Nanobody designs against a MarR family regulator

The target is a DNA-binding transcriptional regulator of the MarR family from Actinomycetes.

Target sequence: MTSHALAAAVTTLHREAAALYALIGREFGLTTQQAQLLCVLTSDRPSFSELATTLGCDRTNVTGMIDRLERRGLLARERDSEDRRVNRVTATQEGEQLIVRLRERFAESVADRFSRLTPEEHDRLAALATALTPGTAPNSKH

Starting nanobody, numbered sequentially: EVQLVESGGGLVQAGGSLRLSCVASGITLRDHKLAWYRQPPGNERDWVATIYRDYTKYADSVKGRFTVSRDNAKNTLYLQMNSLEPEDTATYYCWDHNSWIWGQGTLVTVSS

All structures and outcomes here are computed predictions, and none has been checked by experiment.

Design 1. Binder Lys57, in CDR2, hydrogen-bonds to target Thr90 and the Ala91 backbone and forms a salt bridge with Glu96. What does p.Lys57Arg do? Prediction: This design is expected to be a much stronger binder and becomes the parent sequence. Arginine keeps the links to target Ala91 and Glu96, rests against Thr90 and adds a salt bridge with Asp44. Its broad guanidinium group probably lets it serve both acids.

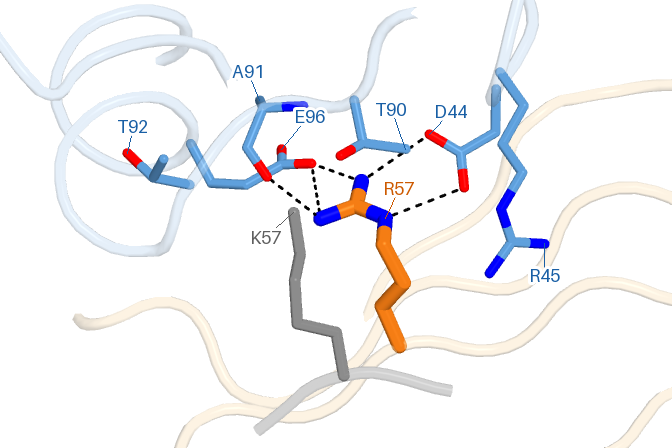
The p.Lys57Arg swap near target Asp44, Thr90, Ala91 and Glu96, with the old side chain gray, the new one orange and target residues blue. The close-ups each come from a single predicted structure, whose polar contacts are dashed; the text follows the consensus of the predictions, so the two can differ.

Design 2. Binder Ile27 and Thr28, in CDR1, make no lasting contact. In CDR3, His97 hydrogen-bonds to target Arg103, and Asn98 grazes target Thr42. What follows from p.Ile27Thr, p.Thr28Ile, p.His97Tyr and p.Asn98Gln? Prediction: A stronger binder is expected, and these swaps enter the parent sequence. Tyr97 hydrogen-bonds to target Glu96 and, through backbone, to Arg103. Binder Lys33 also gains a salt bridge with Glu96. Tyrosine's reach may help, though this design cannot separate the swaps.

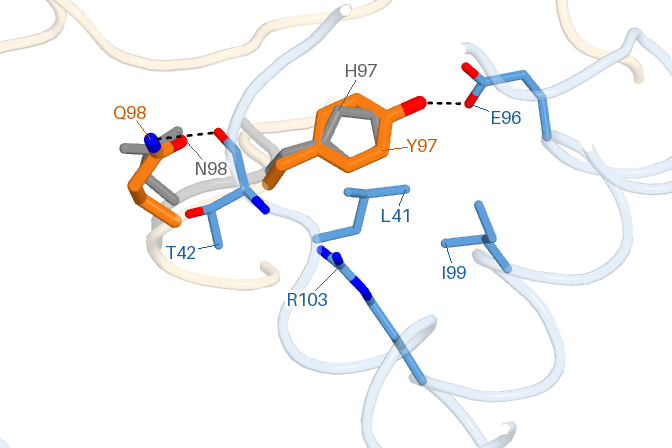
The p.His97Tyr and p.Asn98Gln swaps near target Thr42, Glu96 and Arg103.

Design 3. Binder Lys33, in CDR1, and Arg57 both pair with target Asp44 and Glu96. Binder Tyr52, in CDR2, lies against target Ser43 and Asp44, while Tyr97 bonds to Glu96. How do p.Lys33Arg, p.Tyr52Phe, p.Arg57Leu and p.Tyr97Ser fare? Prediction: The design is expected to bind far more weakly and is dropped. It has no reliable modelled placement. Losing the charge at 57 and the reach at 97 may contribute.

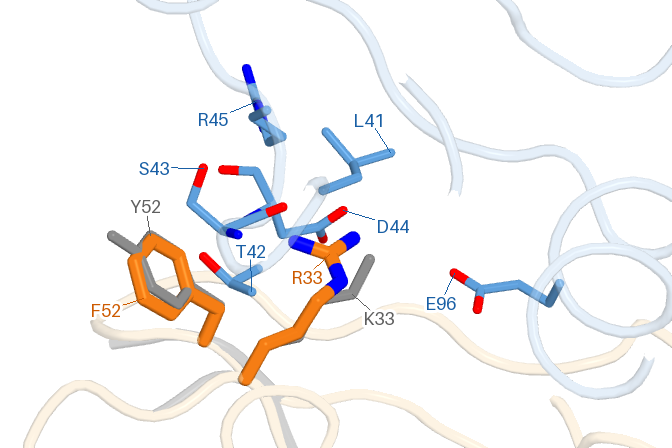
The p.Lys33Arg and p.Tyr52Phe swaps, laid onto the parent's pose, near target Ser43, Asp44 and Glu96.

Design 4. Binder Gln98 only brushes target Thr42. Does p.Gln98Thr matter? Prediction: It is expected to give a much weaker binder, so glutamine stays. Threonine brushes the same residue, and binder Tyr97 now leans on target Arg103. These contacts do not explain the loss.

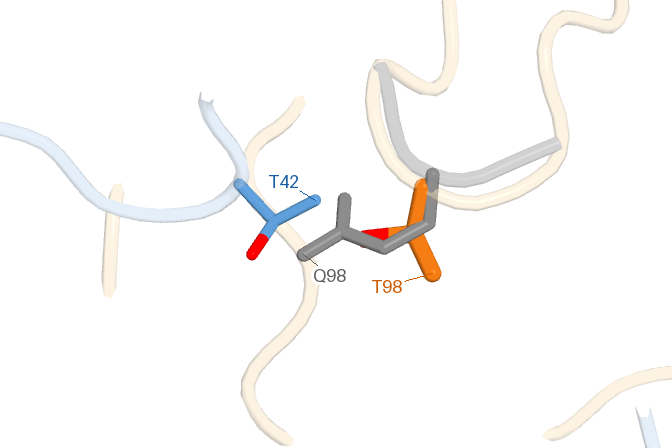
The p.Gln98Thr swap beside target Thr42.

Design 5. Binder Tyr55, in CDR2, rests against target Arg45. What happens with p.Tyr55Ser? Prediction: Expect a much weaker binder; the parent sequence stands. Serine hydrogen-bonds to target Asp44 and Arg45, but binder Lys33 loses its salt bridge with Asp44. In this setting, the new bonds apparently cannot make up for that and the missing ring.

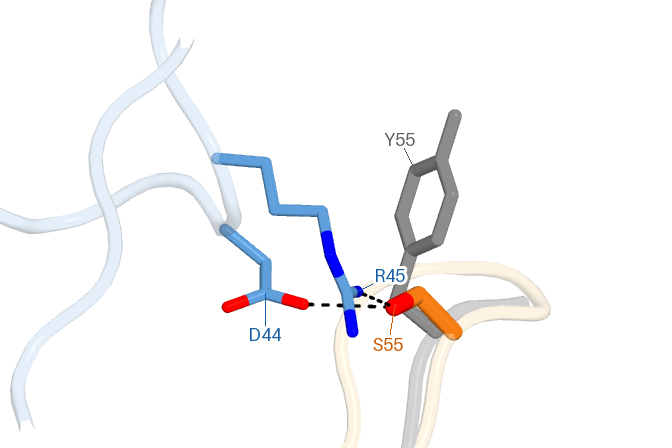
The p.Tyr55Ser swap beside target Asp44 and Arg45.

Design 6. Binder Tyr97 bonds to target Glu96 and Arg103. What does the reversal p.Tyr97His do? Prediction: A weaker binder is expected, and tyrosine is kept. Histidine bonds to target Arg103 but not Glu96. This isolates a benefit of tyrosine, probably from its hydroxyl reaching the acid.

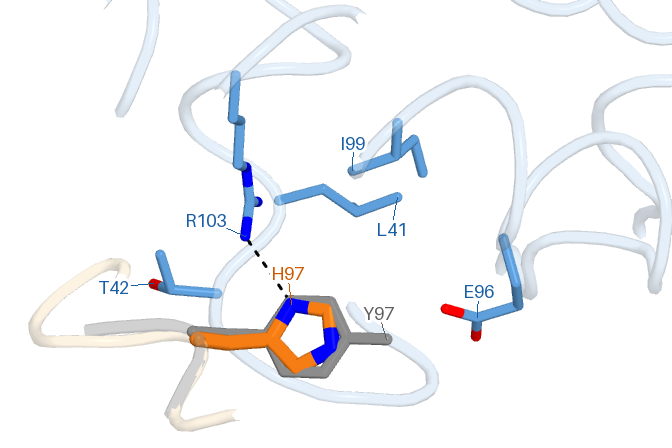
The p.Tyr97His swap near target Glu96 and Arg103.

Design 7. Binder Lys33, Tyr52, Arg57 and Tyr97 together engage target Asp44 and Glu96. What comes of p.Lys33Arg, p.Tyr52Arg, p.Arg57Ile and p.Tyr97Pro? Prediction: This combination is expected to be a far weaker binder and is set aside. Its position on the target is uncertain. Isoleucine cannot form salt bridges and proline restricts the backbone, but neither can be singled out.

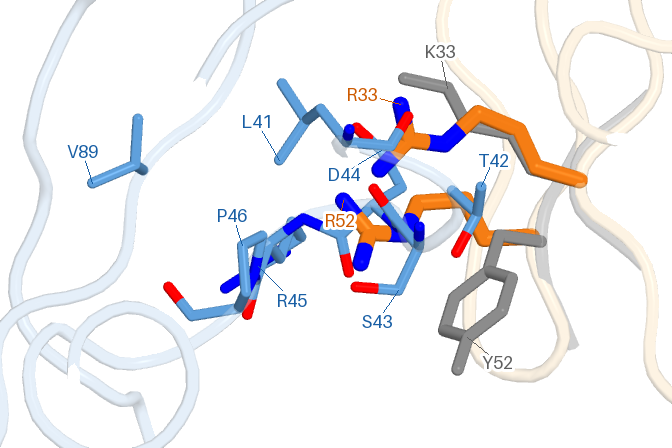
The p.Lys33Arg and p.Tyr52Arg swaps, laid onto the parent's pose, near target Ser43, Asp44 and Arg45.

Design 8. Binder Lys33 and Tyr97 bond to target Glu96, Tyr55 meets target Arg45, and Ala59, in CDR2, skims target Gln93. What about p.Lys33Phe, p.Tyr55Lys, p.Ala59Pro and p.Tyr97Asp? Prediction: Binding is expected to be much weaker, and nothing carries forward. No dependable complex emerges. Removing a positive charge and adding a negative one near target Glu96 is a plausible cause.

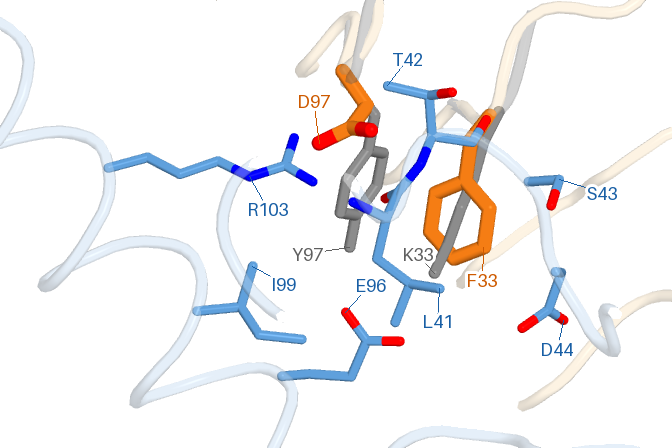
The p.Lys33Phe and p.Tyr97Asp swaps, laid onto the parent's pose, near target Asp44, Glu96 and Arg103.

Design 9. Binder Tyr55 meets target Arg45, Arg57 and Tyr97 bond to target Glu96, and Ser99, in CDR3, has no steady partner. How do p.Tyr55Arg, p.Arg57Lys, p.Tyr97His and p.Ser99Lys compare? Prediction: The parent sequence remains, as a far weaker binder is expected. The pose is unresolved, but the swaps at 57 and 97 undo earlier predicted gains, which probably contributes.

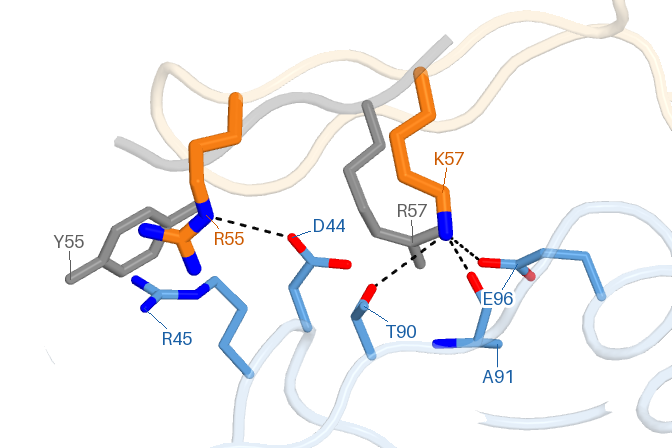
The p.Arg57Lys and p.Tyr55Arg swaps near target Asp44, Arg45 and Glu96.

Design 10. Binder Trp100, in CDR3, nestles against target Cys39, Arg103 and Phe106, while Tyr55, Arg57 and Tyr97 hold the contacts above. What results from p.Tyr55Trp, p.Arg57Ser, p.Tyr97Lys and p.Trp100Phe? Prediction: The design is expected to be a much weaker binder and is discarded. With no trustworthy pose, lost salt bridges at 57 and a smaller ring at 100 are only possible reasons.

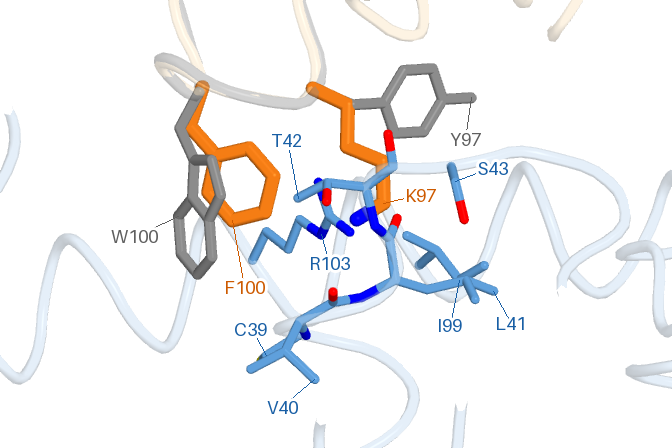
The p.Trp100Phe and p.Tyr97Lys swaps, laid onto the parent's pose, near target Cys39, Ile99 and Arg103.

Design 11. Binder Tyr52 and Tyr55 cover the target loop from Ser43 to Arg45, while Arg57 and Tyr97 share target Glu96. What do p.Tyr52Asp, p.Tyr55Phe, p.Arg57His and p.Tyr97Arg bring? Prediction: They are expected to make a far weaker binder and are not kept. The docking is uncertain, though binder Asp52 could repel target Asp44, and binder Arg97 could repel target Arg103.

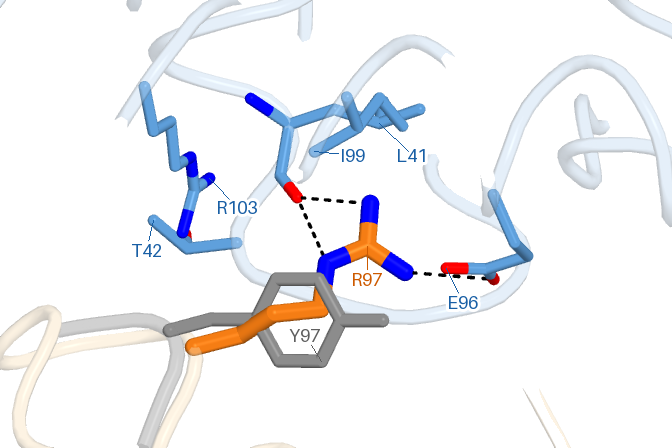
The p.Tyr97Arg swap near target Glu96 and Arg103.

Design 12. Binder Thr50, in CDR2, grazes target Glu96, the partner of Arg57 and Tyr97, and Tyr52 lies along target Ser43 and Asp44. What is the effect of p.Thr50Ile, p.Tyr52Pro, p.Arg57Lys and p.Tyr97Met? Prediction: Much weaker binding is expected, leaving the parent sequence unchanged. No binding mode is convincing. Isoleucine and methionine may leave target Glu96 short of polar partners.

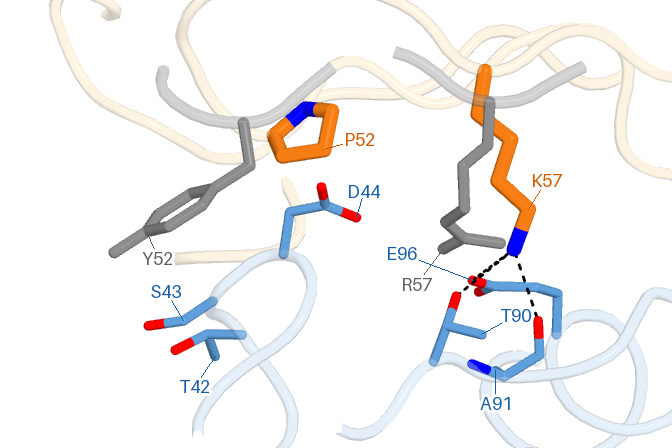
The p.Arg57Lys and p.Tyr52Pro swaps near target Ser43, Asp44 and Glu96.

Design 13. Binder Gln98 lightly touches target Thr42. How does p.Gln98Tyr fare? Prediction: It is expected to be a weaker binder, so Gln98 remains. The ring skims target Thr42, Thr133, Thr136 and Ala137, and these faint contacts offer no clear explanation.

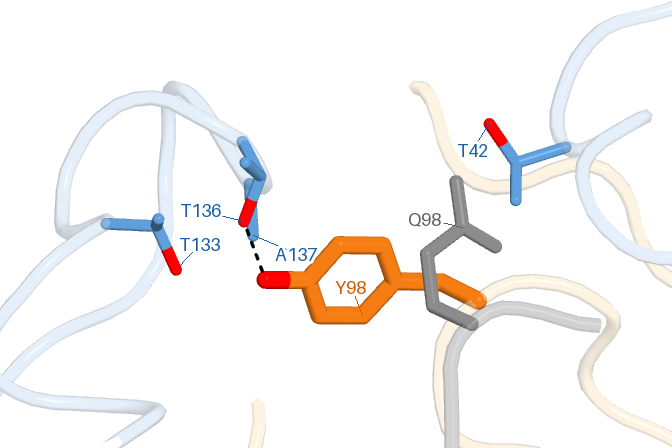
The p.Gln98Tyr swap near target Thr42, Thr133, Thr136 and Ala137.

Design 14. Binder Thr50 and Tyr97 meet target Glu96, while Tyr52 and Tyr55 line the target's Asp44 loop. What follows from p.Thr50Val, p.Tyr52Ile, p.Tyr55Arg and p.Tyr97Val? Prediction: A much weaker binder is expected, and the swaps are dropped. Binder Arg55 pairs with target Asp44 but sits near the like-charged Arg45. Binder Lys33 loses target Ser43 and Asp44, and Val97 touches Thr42 without bonding to Glu96. Any of these could contribute.

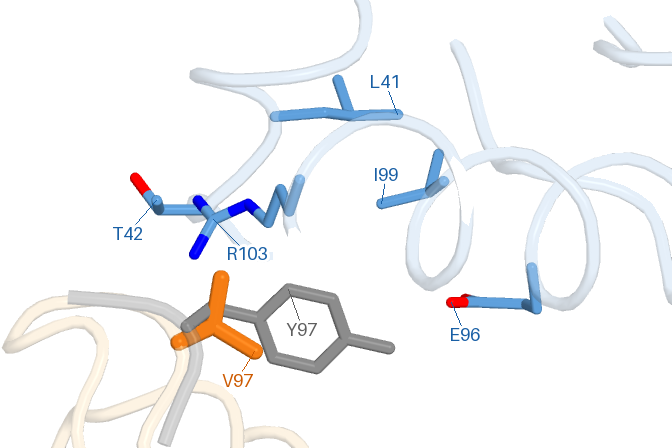
The p.Tyr97Val swap near target Thr42, Glu96 and Arg103.

Design 15. Binder Tyr55 lies against target Arg45. What does p.Tyr55Lys do alone? Prediction: Tyrosine stays, since lysine is expected to give a far weaker binder. It hardly reaches target Arg45, binder Lys33 loses target Asp44, and Arg57 leaves target Thr90. A flexible positive side chain seems a poor neighbour for the target's arginine.

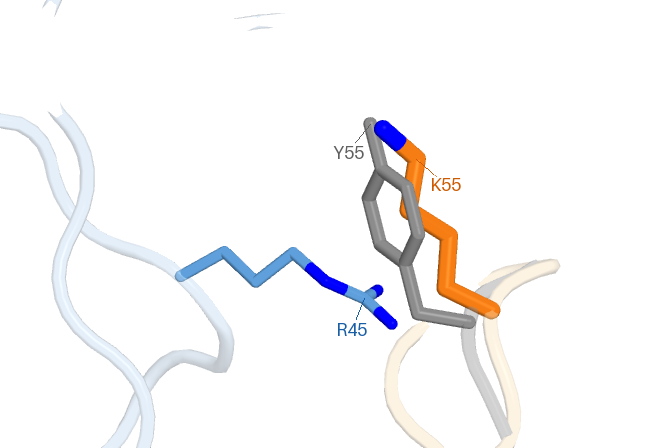
The p.Tyr55Lys swap beside target Arg45.

Design 16. Binder Thr27 and Ser99 lack steady contacts, Tyr52 rests on target Ser43 and Asp44, and Tyr55 on target Arg45. What comes of p.Thr27Ile, p.Tyr52Gly, p.Tyr55Ser and p.Ser99Thr? Prediction: This design is expected to be a stronger binder and becomes the parent sequence. Binder Arg53, Asp54 and Ser55 now make backbone hydrogen bonds to target Asp44, and Ser55 adds a side-chain bond. Binder Lys33 gives up its salt bridges and bonds to the target Ser43 backbone. Ser55 alone was unfavourable, so context matters: glycine may let CDR2 settle around Asp44, though no design isolates it.

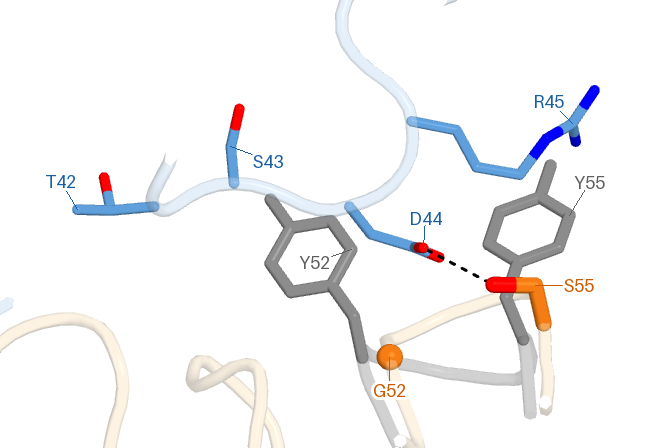
The p.Tyr55Ser and p.Tyr52Gly swaps near target Ser43, Asp44 and Arg45.

Design 17. Binder Ser55 bonds to target Asp44, Arg57 and Tyr97 to target Glu96, and Trp95, in CDR3, covers target Val100 and Arg103. How do p.Ser55Val, p.Arg57Lys, p.Trp95Phe and p.Tyr97Ala fare? Prediction: Expect a far weaker binder, which is not retained. Val55 lacks the side-chain bond to target Asp44, Lys57 loses Thr90, and Phe95 and Ala97 make only glancing contact. Binder Tyr37 and Trp102 also lose hydrogen bonds. Together these losses probably outweigh a new salt bridge from binder Arg45 to target Glu104.

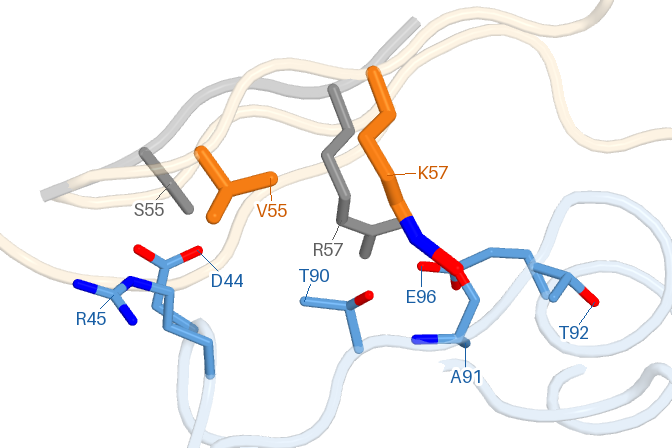
The p.Arg57Lys and p.Ser55Val swaps near target Asp44, Arg45, Thr90 and Glu96.

Design 18. Binder Tyr97 touches and hydrogen-bonds to target Glu96, with a backbone bond to Arg103. What happens with p.Tyr97Trp? Prediction: The swap is expected to yield a much weaker binder, so tyrosine stays. Tryptophan presses against target Leu41, Glu96, Ile99 and Arg103 but makes no hydrogen bond to Glu96, although binder Thr50 gains one. Binder Lys33 loses target Thr42, and Ser55 loses target Arg45. Extra bulk apparently cannot replace the hydroxyl and may unsettle its neighbours.

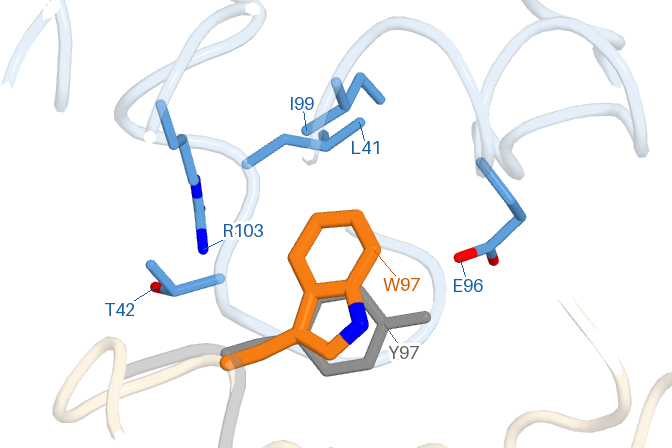
The p.Tyr97Trp swap near target Leu41, Glu96, Ile99 and Arg103.

The best overall is design 16, expected to be a much stronger binder than the starting nanobody, with a confidently modelled interface. It carries p.Thr28Ile, p.Tyr52Gly, p.Tyr55Ser, p.Lys57Arg, p.His97Tyr, p.Asn98Gln and p.Ser99Thr.

Final sequence: EVQLVESGGGLVQAGGSLRLSCVASGIILRDHKLAWYRQPPGNERDWVATIGRDSTRYADSVKGRFTVSRDNAKNTLYLQMNSLEPEDTATYYCWDYQTWIWGQGTLVTVSS

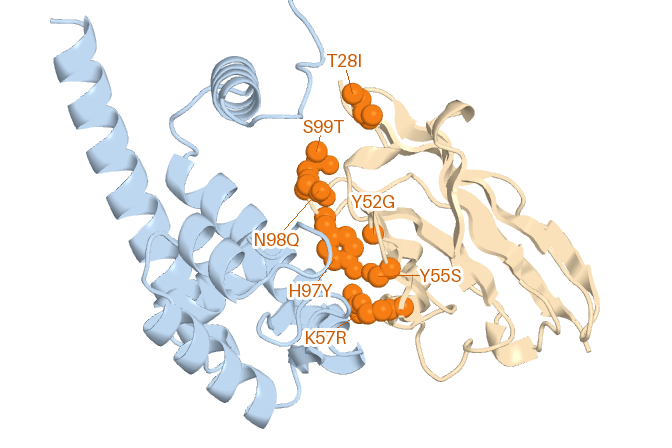
The whole final complex, with the target pale blue, the binder pale orange and side chains that differ from the start as orange spheres.

What does this target want from a binder? The predictions favor polar partners for its Glu96 and Asp44. For Glu96, that means arginine at binder position 57 and tyrosine at 97. For Asp44, it means CDR2 backbone bonds and Ser55, as seen alongside Gly52, with binder Lys33 holding the neighbouring Thr42 and Ser43. Binder Trp95, Trp100 and framework Trp102 supply large rings against target Cys39, Val100, Arg103 and Phe106. Framework Tyr37, Asp46 and Trp47 hold the target helix around Glu96 and Gln97, though the framework is never varied.

The predictions disfavor histidine or tryptophan at binder position 97, threonine or tyrosine in place of Gln98, lysine at 55, and serine at 55 without its accompanying swaps. Every design that replaces Arg57 and Tyr97 together is expected to bind far more weakly.